Antibody substitutions against a bacterial RidA family protein

The target is a bacterial protein of the RidA family, possibly a single domain of it. The site is a patch of helical surface and an adjoining loop, and the binder is an antibody Fv.

Target sequence: MSGGIEAQTKQVMENLSDVLREAKTDFDNVIFARVYLVNFQDFDKMNAVYEQYFAKGKLPARTCIGVTGLAVGASVEIDFIVAV

Starting design: VH: EVQLLESGGGLVQPGGSLRLSCAASGFTFSTAYMSWVRQAPGKGLEWVSSIFEDSSNTYYADSVKGRFTISRDNSKNTLYLQMNSLRAEDTAVYYCARGMIGFSNSPDSQSVWGQGTTVTVSS VL: QAVLTQPASLSASPGASASLTCTLRSGISVDHYNIYWYQQKPGSPPQYLLRYLSESRKQQGSGVPSRFSGSKDASANAGILLISGLQSEDEADYYCMIGQDGSDVFGGGTKLTVL

The helical part of the site includes Glu6, Ala7, Lys10, Asp28, Val49 and Glu51 to Tyr53, and the loop runs from Phe54 to Lys58. Binder residues are marked HC (heavy chain) or LC (light chain), and unmarked residues belong to the target. Numbering is sequential along each chain. All structures and effects on binding here are computed rather than measured. Each mutant is made from the incumbent, the best design so far, and compared with it.

1. LC Asn34 hydrogen-bonds to both the side chain and the backbone of Gln52. What happens to binding in the LC N34A mutant? It is predicted to go down, so the starting design remains the incumbent. The mutant cannot be placed reliably on the target, but the loss of the hydrogen-bonding amide is a plausible cause.

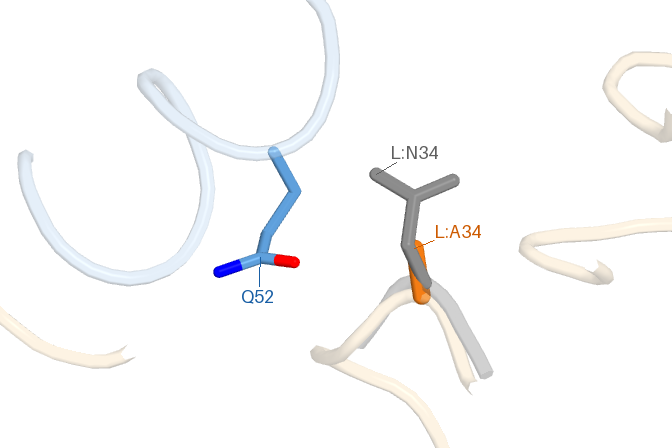
LC N34A is shown with Gln52, with the old side chain in gray, the new one in orange and the target residue in blue. In every panel, a dashed line is a polar contact in that particular model; the text follows the consensus of the predictions, so the two can differ.

2. LC Tyr33 rests against Gln52. What consequence does LC Y33S have for binding? Predicted binding becomes weaker, and the tyrosine stays. The mutant's position on the target is uncertain, though serine is probably too small to replace the ring's contact surface.

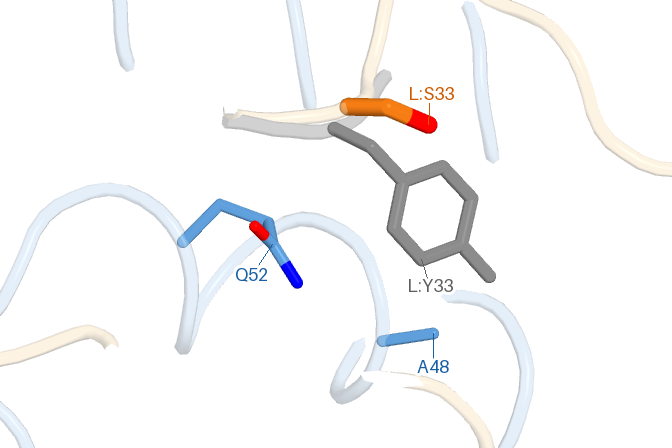
LC Y33S is overlaid on the earlier design's pose, with Ala48 and Gln52.

3. HC Gly102 only grazes Asp28 and Ala55. Does HC G102N disrupt association with the target? Yes, modelled association suffers, and the substitution is dropped. No dependable pose emerges, so contacts cannot explain why.

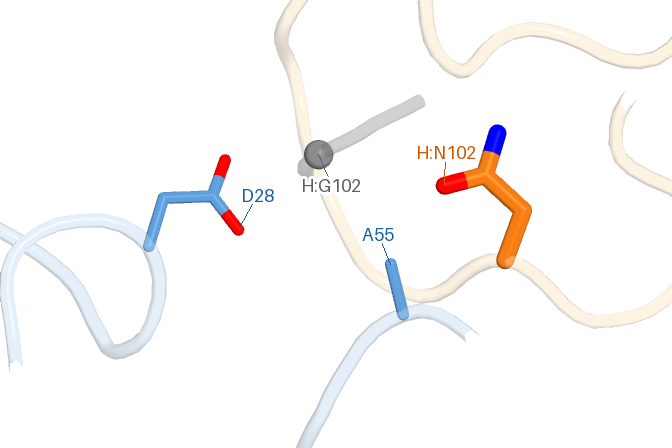
HC G102N is overlaid on the earlier design's pose, with Asp28 and Ala55.

4. LC Gly99 hydrogen-bonds to Gln52 through its backbone. What happens to binding with LC G99Y? It is predicted to rise sharply, and this mutant becomes the incumbent. The tyrosine keeps the backbone bond and lies against Glu51 and Lys56. Those long side chains offer a ring room to pack, so the gain probably comes from covering surface that glycine leaves bare.

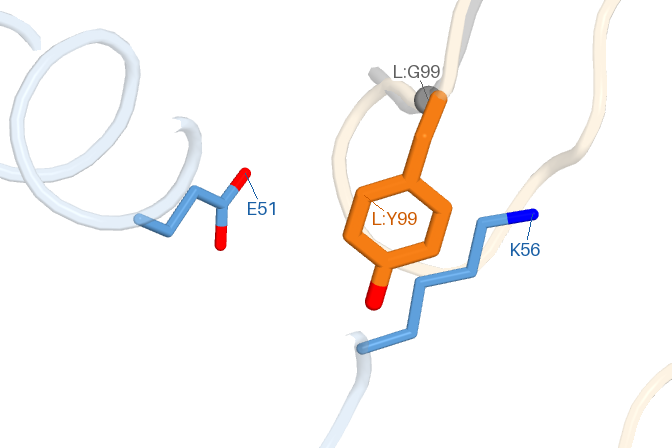
LC G99Y is shown with Glu51 and Lys56.

5. LC Tyr36 brushes Lys56, and LC Asp104 forms a salt bridge with it. What consequence do LC Y36L and LC D104N have together? Computed binding becomes weaker, and neither is kept. Neither new residue holds a steady contact. The heavy chain gains contacts with Asp28, Lys56 and Gly57 but loses others with Tyr53 and Lys58. Removing the charge beside Lys56 may be costly, but the two substitutions cannot be judged separately.

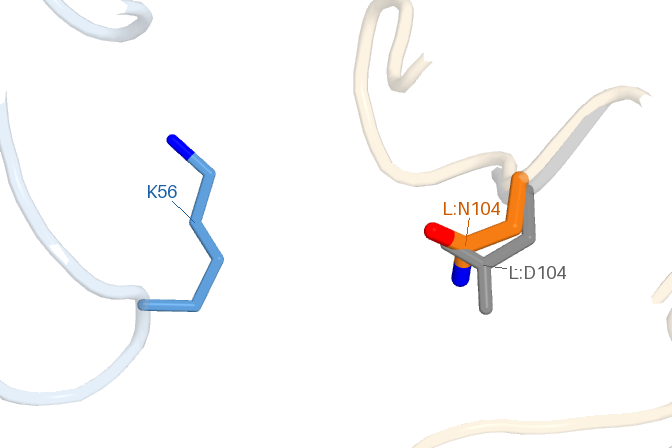
LC D104N is shown with Lys56.

6. In the current incumbent, HC Gly102 makes only faint contact with Ala55. Does HC G102S disrupt association? No, predicted association is about the same, and the incumbent stands. The serine hydroxyl hydrogen-bonds to Asp28, without a clear benefit in this design.

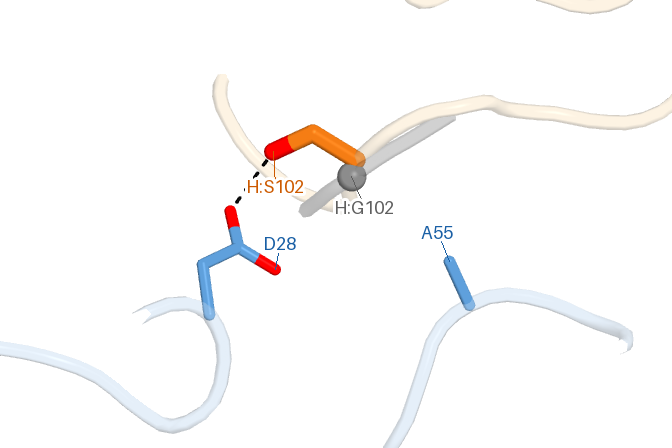
HC G102S is shown with Asp28 and Ala55.

7. HC Met100 lightly touches Ala55 and Lys56. What happens to binding in the HC M100W mutant? It is expected to stay put, so methionine remains. Tryptophan settles against Ala55, but so small a partner may offer a large ring little to bury.

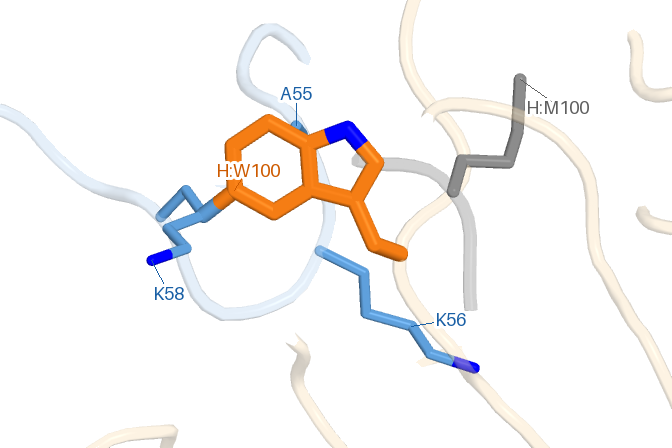
HC M100W is shown with Ala55, Lys56 and Lys58.

8. LC Tyr36 has only its glancing contact with Lys56. What consequence does LC Y36H have? Predicted binding becomes much weaker, and the mutant is set aside. Histidine finds no lasting partner on the target. HC Thr31 and HC Glu53 lose their bonds to Lys58, and LC Asn34 loses one to Gln52. This suggests that LC position 36 influences how other residues meet the target, even when it touches little itself.

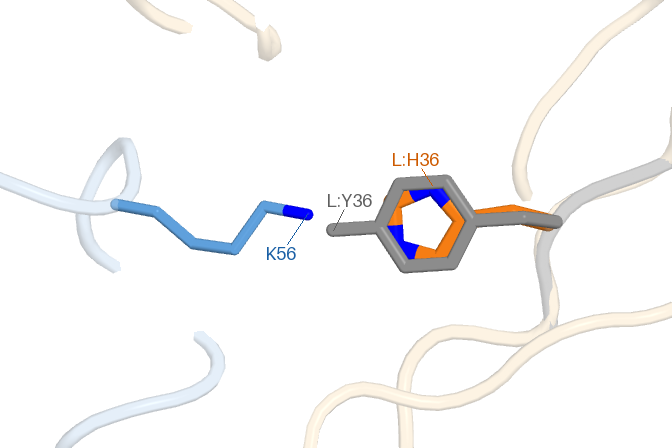
LC Y36H is shown with Lys56.

9. LC Leu53 lies against Tyr53 of the target. Does LC L53S disrupt association? No, modelled association is essentially unaffected, and the incumbent keeps its leucine. Serine gives up that contact, and the heavy chain loses contacts with Tyr53 and Lys58. New hydrogen bonds from HC Ser104 to Asp28 and from HC Asn105 to Asp26 may make up the difference.

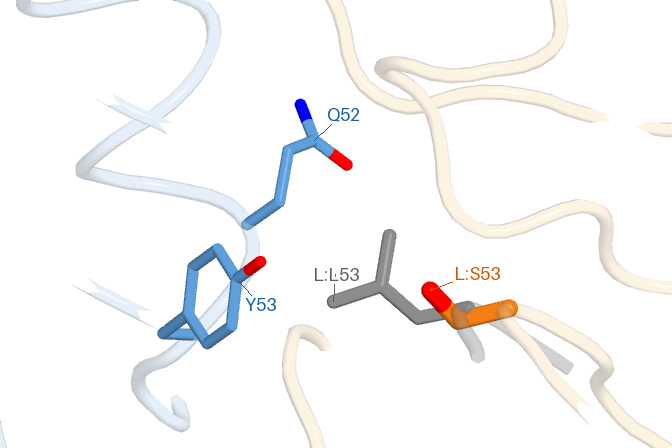
LC L53S is shown with the target's Gln52 and Tyr53.

10. LC His32 sits against Glu6, Lys10 and Val49, while LC Tyr36 skims Lys56. What happens to binding when LC H32F and LC Y36E are combined? It is predicted to go up, and both enter the incumbent. Phenylalanine keeps the histidine's contacts and adds Ala7, glutamate forms a salt bridge with Lys56, and the backbone of LC Asp31 gains a hydrogen bond to Lys10. Better nonpolar packing, the new charge pair or both could be responsible.

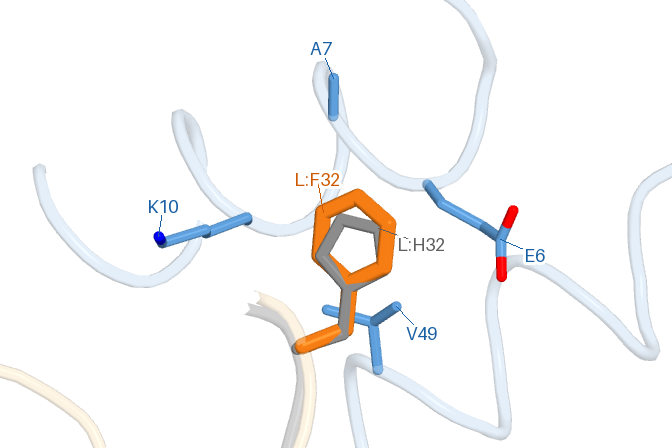
LC H32F is shown with Glu6, Ala7, Lys10 and Val49.

11. LC Phe32 now covers Glu6, Ala7, Lys10 and Val49. What consequence does LC F32Y have? Hardly any is predicted, and phenylalanine stays. Tyrosine covers the same residues and adds a hydrogen bond to the backbone of Ala7, which may only repay the cost of taking its hydroxyl out of water.

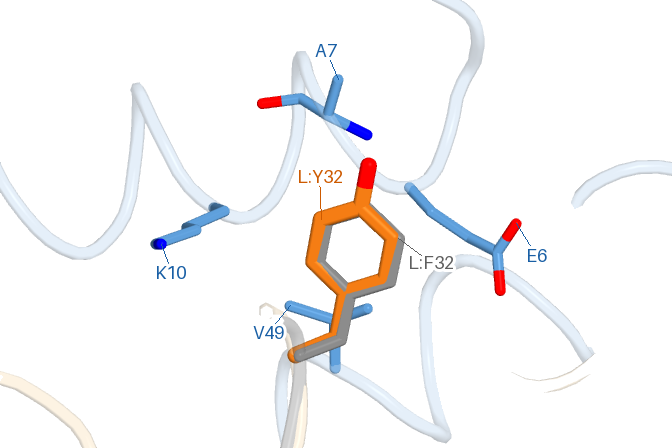
LC F32Y is shown with Glu6, Ala7, Lys10 and Val49.

12. HC Gly102 lies just within reach of Asp28 and Ala55. Does HC G102S disrupt association now that LC Phe32 and LC Glu36 are present? No, predicted association is promoted, and this mutant becomes the incumbent. Serine again hydrogen-bonds to Asp28, and HC Phe103 gains contact with Ala55, although the salt bridges from HC Glu53 to Lys58 and from LC Glu36 to Lys56 disappear. The same substitution is neutral in mutant 6, so its value seems to depend on the surrounding interface. Serine may also fit where the larger asparagine does not, though mutant 3 has a different background.

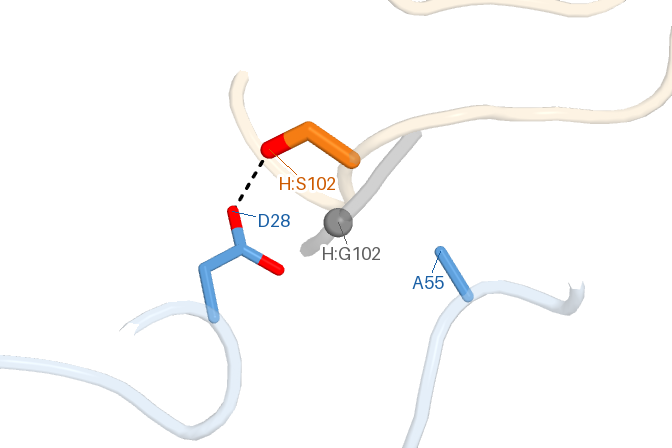
HC G102S is shown with Asp28 and Ala55.

13. LC Asp31 makes marginal contact with Lys10. What happens to binding in the LC D31E mutant? Computed binding stays about level, and aspartate is retained. Glutamate also only grazes Lys10, so its extra length apparently brings no useful charge pairing.

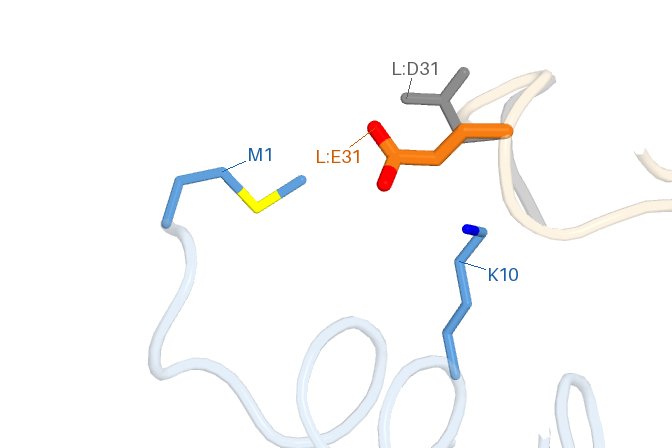
LC D31E is shown with Met1 and Lys10.

14. LC Asp31 still sits at the fringe of Lys10. What consequence does LC D31Y have? Predicted binding is essentially unchanged, as is the incumbent. The ring does lie against Lys10, but similar results for aspartate, glutamate and tyrosine suggest that this side chain matters little.

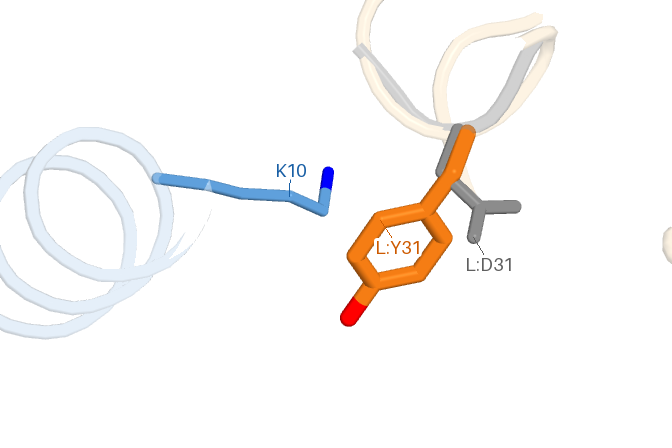
LC D31Y is shown with Lys10.

15. LC Met97 scarcely reaches Lys56. Does LC M97E disrupt association? No, it is predicted to be about the same, and methionine stays. Glutamate forms a salt bridge with Lys56 and HC Glu53 regains its bridge to Lys58, but HC Ser102 loses its bond to Asp28. The gains and the loss may cancel.

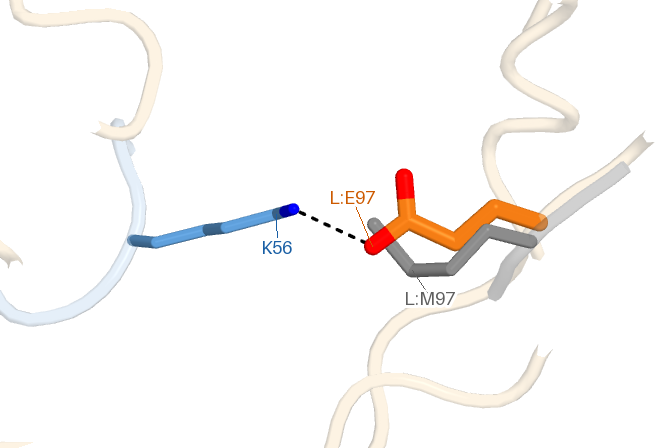
LC M97E is shown with Lys56.

The best design overall is mutant 12, which carries LC H32F, LC Y36E, LC G99Y and HC G102S. It is predicted to bind far better than the start, and its interface is modelled with confidence.

Final design: VH: EVQLLESGGGLVQPGGSLRLSCAASGFTFSTAYMSWVRQAPGKGLEWVSSIFEDSSNTYYADSVKGRFTISRDNSKNTLYLQMNSLRAEDTAVYYCARGMISFSNSPDSQSVWGQGTTVTVSS VL: QAVLTQPASLSASPGASASLTCTLRSGISVDFYNIEWYQQKPGSPPQYLLRYLSESRKQQGSGVPSRFSGSKDASANAGILLISGLQSEDEADYYCMIYQDGSDVFGGGTKLTVL

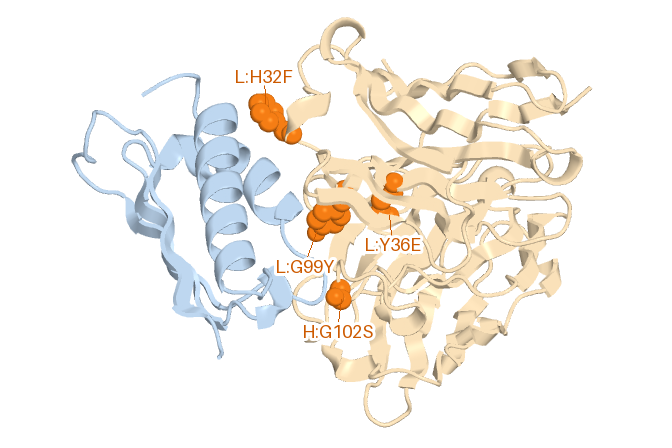
The whole final complex is shown with the target in pale blue, the binder in pale orange and the side chains that differ from the start as orange spheres.

Against this target, the predictions favor a light chain that surrounds Gln52, with an aromatic ring at LC position 33, a hydrogen-bonding amide at LC position 34 and tyrosine at LC position 99. That tyrosine also covers Glu51 and Lys56 and gives the largest predicted gain from one substitution. Lys56 is further met by the rings of HC Tyr33 and HC Phe52 and the charge of LC Asp104, while HC Phe103, LC Leu53 and LC Arg57 gather around the target's Tyr53. The predictions also favor phenylalanine or tyrosine at LC position 32 together with glutamate at LC position 36 and, in that setting, a small hydrogen-bond donor at HC position 102, facing Asp28.

They disfavor trimming LC Tyr33 or LC Asn34, asparagine at HC position 102, histidine at LC position 36, and LC Y36L combined with LC D104N. An added contact alone is not enough, since larger rings at HC position 100 or LC position 31 and a further salt bridge from LC position 97 all leave predicted binding about where it is.